Student: How does a nanobody grip a mostly helical surface where small nonpolar patches lie among charges of both signs? My target is a ubiquinol-cytochrome C chaperone family protein from Chthonobacter, possibly just one domain of it.

Target sequence: MILNLFGKRGPDPVADLYVAITAEARRPDYFARMGVPDTVEGRFELLMLMTGLVLARLNGAGGPHQDEARRLSEAFFDDMDRTLREIGVGDPSMPKKMKKIAGAFFGRTGAYQQALGSADQAALERALRRNIYEGTGDEAFEMIRSGGSAPPVSADDVAALSVHVRRIAAALSATPAEAIVAGPFAFPAPDLPSTDQTP

Starting nanobody: QVQLQESGGGLVQPGGSLRLSCAASGSISSVNFVGWYRQAPGKQREPVAISYSERIIDYAEPVKGRFTISRDNAQNKVYLQMNSLKPEDTAVYYCWLEFFIGVRESWGQGTQVTVSS

In silico complex, binder last:
């Protein structure tokens, strides 16, 4: 059947957009083929990256989309609050930890946007390498940081993620903000070598 | 800690249908993701269907259009309707829940599905 011209959206389109972002952040390609550490911290850093890309796009669109950006960040912080409570963070500690997480989230989002707009093409790779692959030792995330060792960082992996992040940013820029929220936005597939199916 | 138990597997001829059921020992209304994975002999476990919400569902390409995931939060059950079954669908099927983007997972024991003439 051909897609209905006025296909109905769910009751809260910003909530659906956030769910789509969380689904993207869990795609195996990031971990298995681009070397993002498959740890709680690495998954969280990737989620912040993806959420931040969409947030910045909606803020840049202005008007009613700034409210959508605010609601998107609220969905992220509500998810983090619930996560911290589940892993045992108590009420007395929660406000301070959430303040640190908000600082880290907006700080990372700003850094990635500055790198994306920079004439220095390597700036994005350096930001990704630091935040995603090496880990910053950021105190905001001590409660979710795993104690395990990460694989050695590969320059090819960082470059592959950098290329893909630029593809996502370009796709966001090319998509009307209304469609980013209403769709919700469909992240482009990574442009990686195909898996050989004859082994 | 939520425990999962699958049922509904069995032997079926090509073109047939099965409905897998997964009973959870506790509430599933607040979990982030529910899904089904499968593992064929000699292969790695792979995702089959993942429900990120009632509206956002991802199916593996080989099963799109043939399999349907659903859940019943009131009864704490997850289902996988499998139609037009093929021999390559033969595997142990596992029910899976995820809380908080990978922080906590629950897996079922698995149920065997065999598609053979």
């Amino acid at each position: 059947m051909i897609l209905n011209l006025f296909g109905k959206r769910g009751p809260d389109p910003v909530a659906d957009l956030y769910v789509a972002i969380t689904a993207e952040a869990r795609r195996p390609d990031y971990f298995a083929r681009m070397g993002v550490p498959d740890t709680v911290e690495g998954r969280f850093e990737l989620l912040m990256l993806m959420t931040g890309l969409v947030l910045a796009r909606l803020n840049g669109a202005g008007g009613p989309h700034q409210d959508e950006a605010r609601r998107l960040s609220e969905a992220f912080f509500d998810d983090m609050d619930r996560t911290l409570r589940e892993i045992g963070v108590g009420d007395p500690s929660m406000p301070k930890k959430m303040k640190k997480i908000a600082g880290a989230f907006f700080g990372r989002t700003g850094a990635y946007q500055q790198a994306l707009g920079s004439a220095d093409q390597a700036a994005l790779e350096r930001a990704l390498r630091r935040n995603i692959y090496e880990g910053t030792g950021d105190e905001a995330f001590e409660m979710i940081r795993s104690g395990g060792s990460a694989p050695p960082v590969s320059a090819d992996d960082v470059a592959a993620l950098s290329v893909h992040v630029r593809r996502i940013a370009a796709a966001l820029s090319a998509t009307p903000a209304e469609a980013i929220v209403a769709g919700p936005f469909a992240f482009p597939a990574p442009d990686l070598p195909s898996t050989d199916q004859t082994p | 800690q939520v425990q999962l138990q699958e049922s509904g597997g069995g032997l079926v001829q090509p073109g047939g249908s099965l409905r897998l059921s997964c009973a959870a020992s506790g509430s599933i209304s607040s979990v982030n993701f529910v899904g089904w994975y499968r593992q064929a002999p000699g292969k790695q476990r792979e995702p089959v269907a993942i429900s990120y919400s009632e509206r956002i569902i991802d199916y593996a390409e080989p099963v799109k259009g043939r399999f349907t995931i659903s859940r019943d939060n009131a009864q704490n059950k997850v289902y996988l309707q499998m139609n037009s079954l093929k021999p390559e669908d033969t595997a142990v099927y596992y029910c899976w829940l995820e809380f908080f983007i990978g922080v906590r997972e629950s897996w079922g024991q698995g149920t065997q599905v065999t598609v053979s003439s």

Tutor: It has to cover those patches without burying a charge that lacks a partner. The structures and binding changes here all come from computation, not measurement. Every swap is in the nanobody, and numbering runs sequentially along each chain.

Student: In CDR1, N32 grazes target D79 and R82. What does N to V at position 32 do?

Tutor: It underperforms the start in silico, with no reliable pose. Valine may be a poor neighbour for those charges.

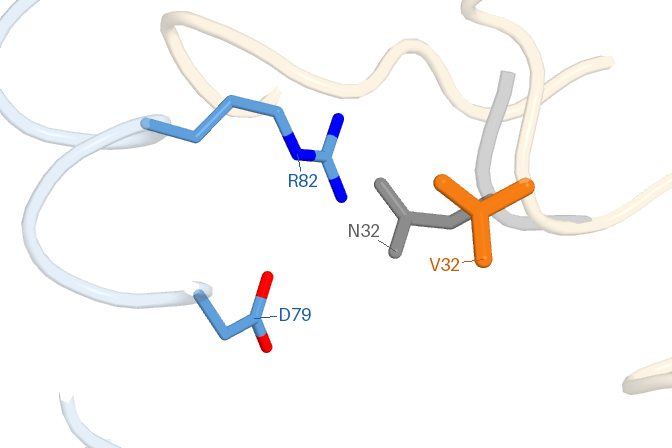
N to V at position 32, overlaid on the earlier pose near target D79 and R82, with the old side chain gray, the new orange and target residues blue. Only one of the repeated predictions is pictured each time, with dashes for its possible hydrogen bonds; only those that persist from model to model count as bonds in the text.

Student: And Y to M at position 52 in CDR2, where the ring lies against target A23?

Tutor: That ranks worse, and its placement is uncertain. Flexible methionine may cover the alanine less well than a flat ring.

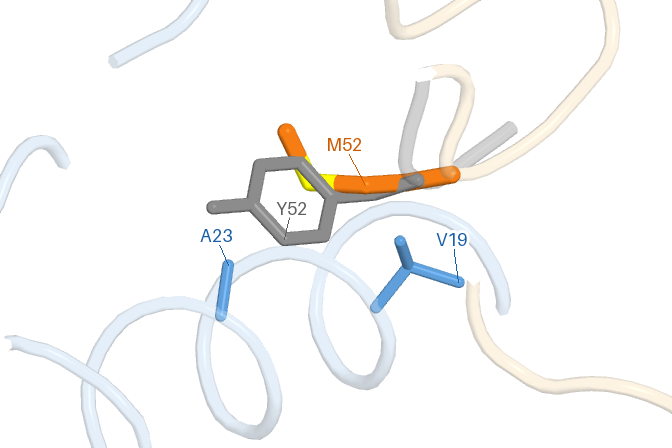
Y to M at position 52, near target V19 and A23.

Student: Suppose we combine I to V at position 56 with I to P at position 101. I56 contacts target D16, V19 and A20, while I101 in CDR3 meets target R26.

Tutor: The modelled interaction gets much weaker, and no dependable pose emerges. Valine offers less surface and proline constrains the loop; either could be responsible.

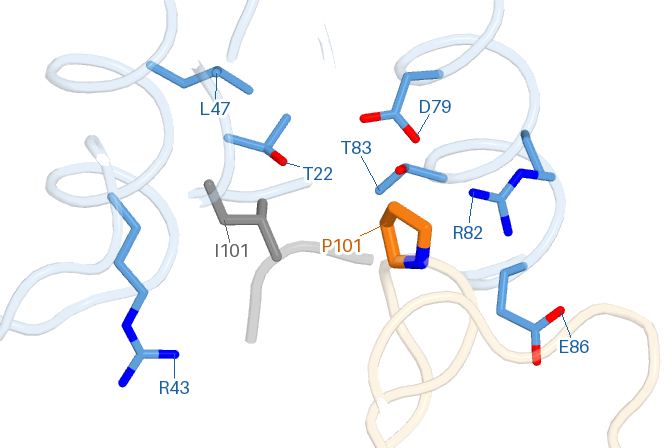
I to P at position 101, overlaid on the earlier pose near target T22, R43, L47 and T83.

Student: F100 rests on target T83. How about F to H at position 100?

Tutor: It is predicted to bind more weakly, without a trustworthy placement. A smaller, more polar ring may make a poorer nonpolar contact.

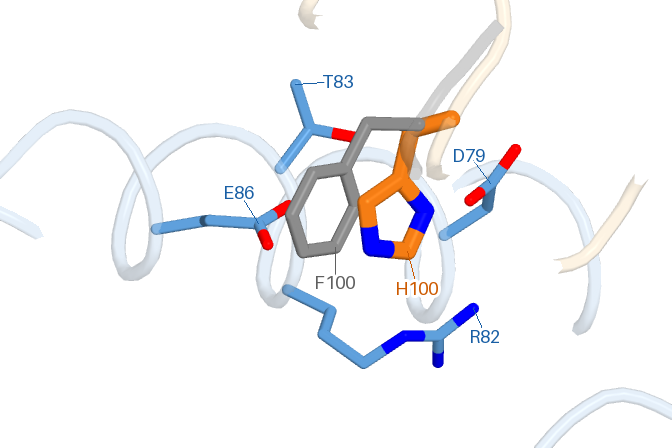
F to H at position 100, near target R82, T83 and E86.

Student: What of E to G at position 98, which forms a salt bridge with target R26?

Tutor: The mutant ranks far worse and has no settled pose. Glycine removes the arginine's partner and may loosen the loop too.

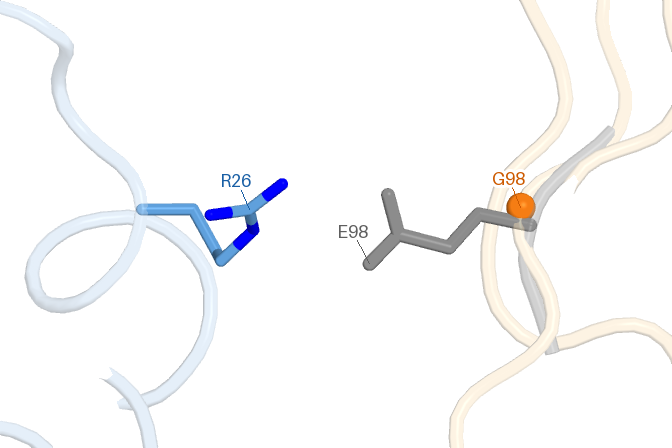
E to G at position 98, overlaid on the earlier pose near target R26.

Student: F33 only brushes target T22 and R26. What happens with F to D at position 33?

Tutor: It underperforms in silico, leaving the docking unclear. An acid near arginine sounds attractive, but the ring may support the nanobody's loops or exclude water.

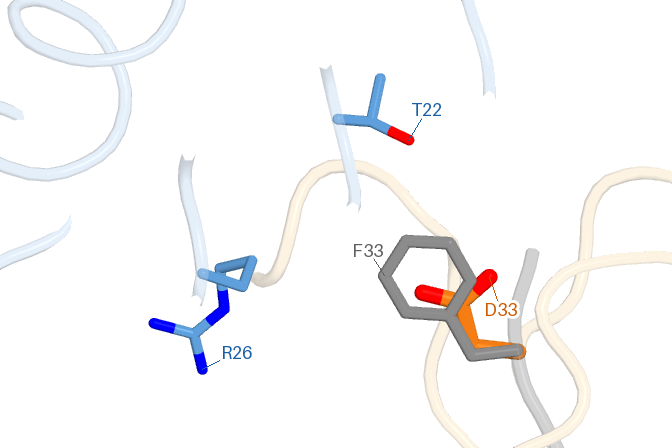
F to D at position 33, overlaid on the earlier pose near target T22 and R26.

Student: Take V to H at position 103, where valine touches target T83 and I87.

Tutor: This ranks better and becomes the working design. The pose shifts, and H103 hydrogen-bonds to the side chain and backbone of target D38, also contacting T39 and R43. Nanobody F33 and Y37 engage target R26, while nanobody F100 leaves target T83 and gains A25. The benefit may come from the whole rearrangement.

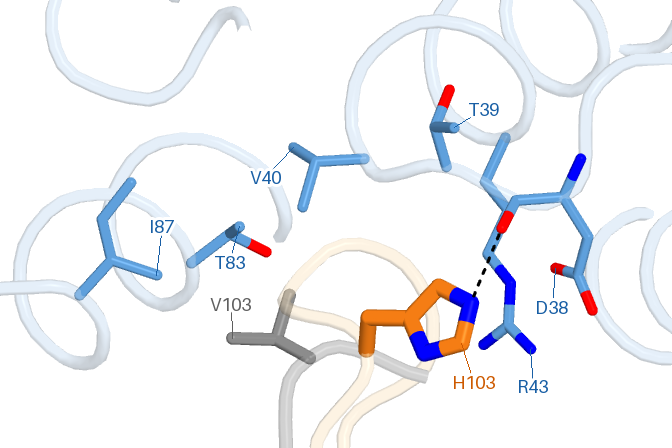
V to H at position 103, with target D38, T39, R43, T83 and I87.

Student: From there, consider I to F at position 56 with F to L at position 100. I56 meets target D16, V19 and A20. F100 lies against target A25, R26, F31 and R43, and its backbone hydrogen-bonds to R43.

Tutor: Predicted binding is much weaker, with no credible pose. Both swaps stay hydrophobic, so shape may matter, though neither can be blamed alone.

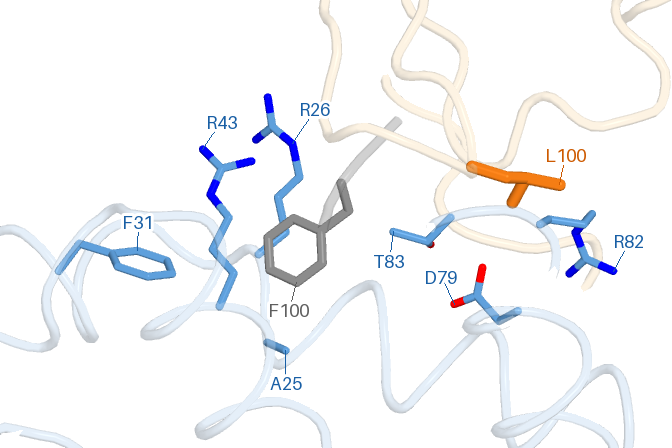
F to L at position 100, overlaid on the earlier pose near target A25, R26, F31 and R43.

Student: R104 lies against target E86, making a salt bridge and a hydrogen bond to its backbone. What about R to S at position 104?

Tutor: It underperforms the working design badly in silico, and the pose is unresolved. Serine is uncharged and probably too short to replace those interactions.

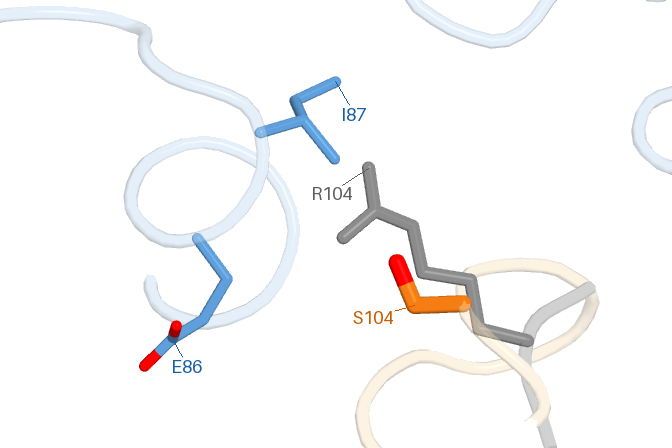
R to S at position 104, near target E86 and I87.

Student: How about N to R at position 32 with I to Y at position 101? N32 hydrogen-bonds to target D79, and I101 sits among target R43, F44, L47, M80, T83 and F141.

Tutor: The modelled interaction gets stronger, so both enter the working design. In a different pose, R32 forms a salt bridge with target D79, despite the like charge of target R82 nearby. Y101 contacts target T22, A25, R26, R43, F44 and L47, and hydrogen-bonds to the R43 backbone. Tyrosine seems suited to a pocket offering both nonpolar walls and a polar partner, but the credit cannot be divided.

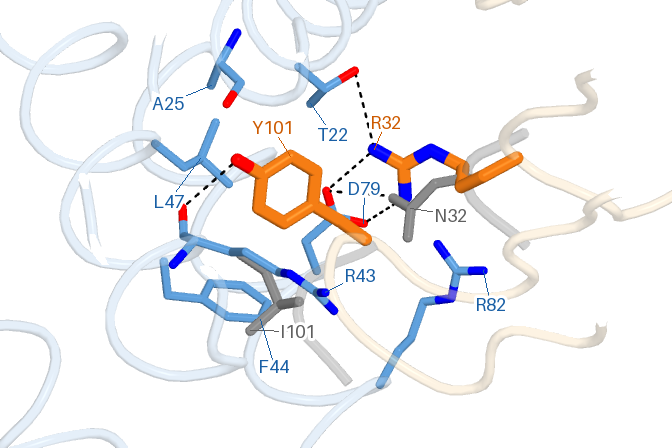
I to Y at position 101 and N to R at position 32, with target R43, F44, L47, D79 and R82.

Student: E54 has no lasting contact with the target. What does E to W at position 54 bring?

Tutor: A far worse ranking. W54 merely skims target K8, and the pose shifts, separating nanobody Y52, F100 and Y101 from target R26, R82 and A25 respectively. The added bulk apparently costs more than it gains.

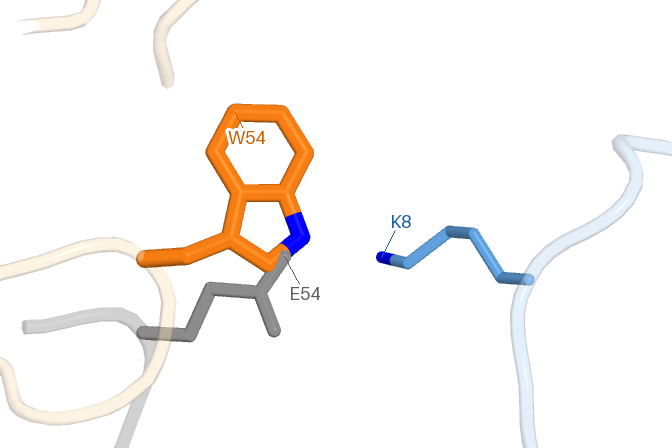
E to W at position 54 near target K8, with the old binder overlaid on the new pose.

Student: Now pair R to H at position 32 with R to E at position 55. R32 bridges to target D79, while R55 has no stable contact.

Tutor: This is predicted to bind far more weakly, and its position is uncertain. Losing the salt bridge is a plausible cause, but the charge reversal could contribute.

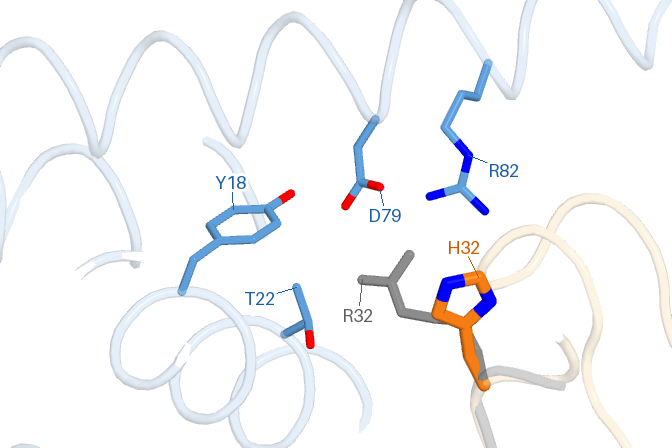
R to H at position 32, overlaid on the earlier pose near target D79 and R82.

Student: What about Y to F at position 52 with E to Q at position 105? Y52 rests on target A23 and R26, and E105 pairs with target R43.

Tutor: The mutant underperforms heavily in silico, with no reliable docking. Neutral glutamine cannot keep the salt bridge, though the missing tyrosine hydroxyl may matter too.

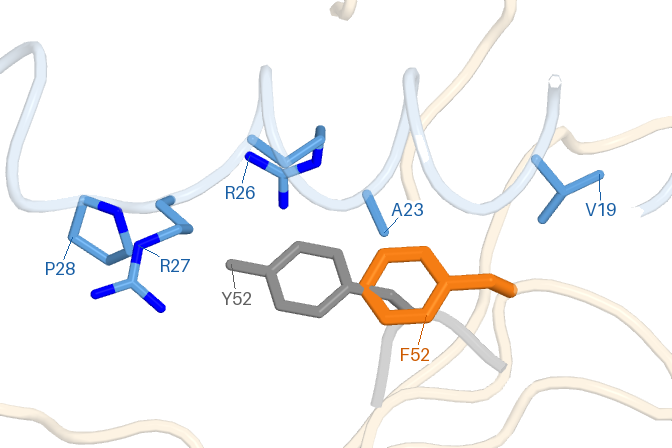
Y to F at position 52, near target A23, R26 and R27.

Student: S53 just grazes target V19. How does S to G at position 53 fare?

Tutor: It ranks worse. Glycine keeps no steady hold on the target and may make CDR2 too flexible.

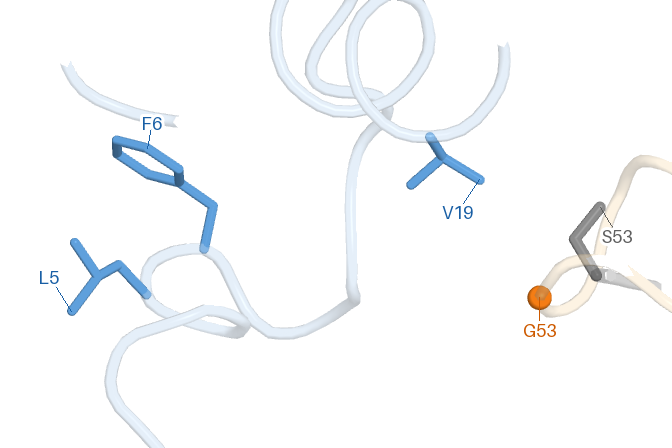
S to G at position 53, near target L5, F6 and V19.

Student: And S to L at position 53, from that same serine beside target V19?

Tutor: The modelled interaction gets much weaker. Leucine finds no lasting contact either, and the pose shifts. Nanobody Y37 and E46 reach target D38 and A32 respectively, but nanobody Y52 loses target R26, and nanobody G102 loses its backbone hydrogen bond to target R43. Serine may suit the loop's shape better than either replacement.

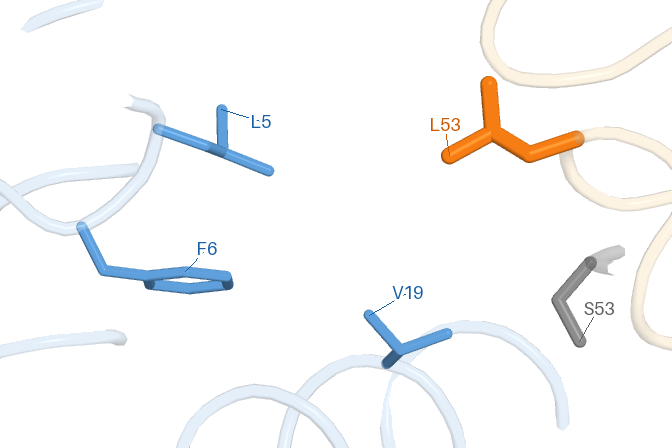
S to L at position 53, near target L5, F6 and V19.

Student: D58 forms a salt bridge with target R27. What does D to N at position 58 do?

Tutor: It is predicted to bind much more weakly, with no convincing pose. Asparagine keeps nearly the same shape, which suggests that the charge matters.

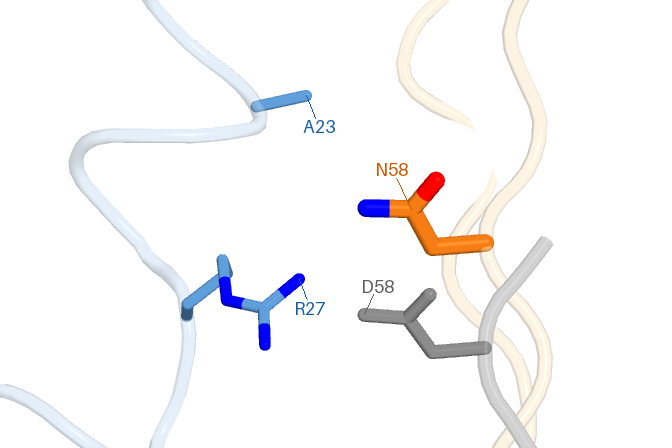
D to N at position 58, near target A23 and R27.

Student: In the working design, R104 makes only glancing contact with target E86. What if we revisit R to S at position 104?

Tutor: Here it outperforms the working design in silico and is kept. S104 has no persistent target contact, so contacts alone don't explain the gain. The arginine had already lost its salt bridge in this pose, which probably explains why it can now be spared.

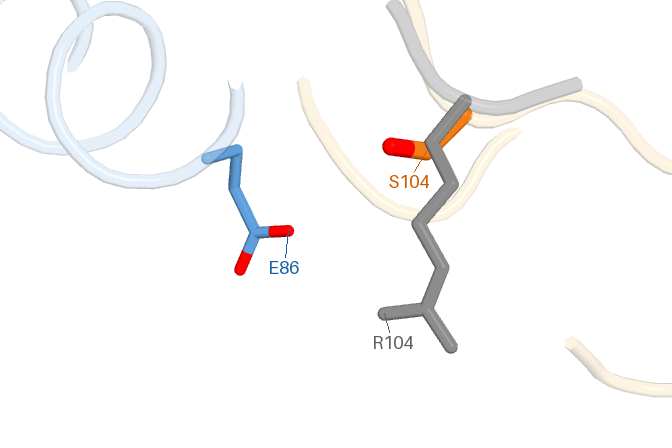
R to S at position 104, near target E86.

Student: Which design is best overall, and what does this target want?

Tutor: That last mutant, carrying R32, Y101, H103 and S104. It ranks far better than the start, and its interface is predicted with confidence.

Final nanobody: QVQLQESGGGLVQPGGSLRLSCAASGSISSVRFVGWYRQAPGKQREPVAISYSERIIDYAEPVKGRFTISRDNAQNKVYLQMNSLKPEDTAVYYCWLEFFYGHSESWGQGTQVTVSS

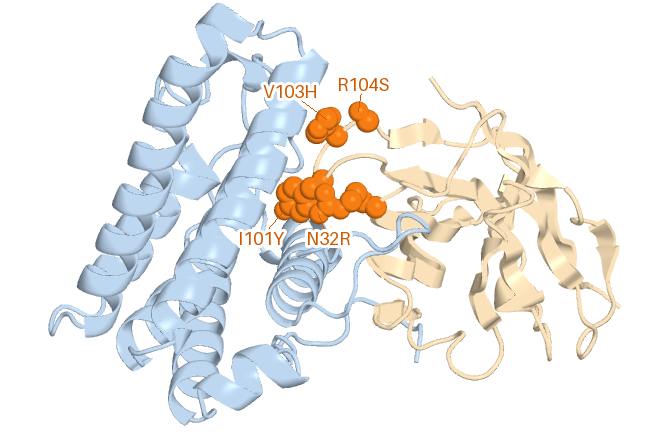
The whole final complex, with the target pale blue, the binder pale orange and side chains that differ from the start as orange spheres.

Tutor: The predictions favor acids at nanobody positions 58, 98 and 105, facing target R27, R26 and R43, and arginine at 32, facing target D79. They favor tyrosine at 101, in the pocket by target F44 and L47, with Y101 and G102 hydrogen-bonding to target R43.

Around that, they favor nanobody rings: F33 on target T22 and R26, Y52 on target A23, R26 and R27, F100 on target R82 and E86, and H103, now on target T83 and E86. Nanobody I56 adds nonpolar cover over target A20 and A23, as framework P47 and CDR2 I50 do over target P28.

They disfavor removing paired charges, replacing the rings at 33, 52 and 100, putting glycine at 53, or adding bulk at 53 or 54. At 104, arginine is favored while it pairs with target E86, and serine once that pairing is gone, so judge each side chain in its current pose.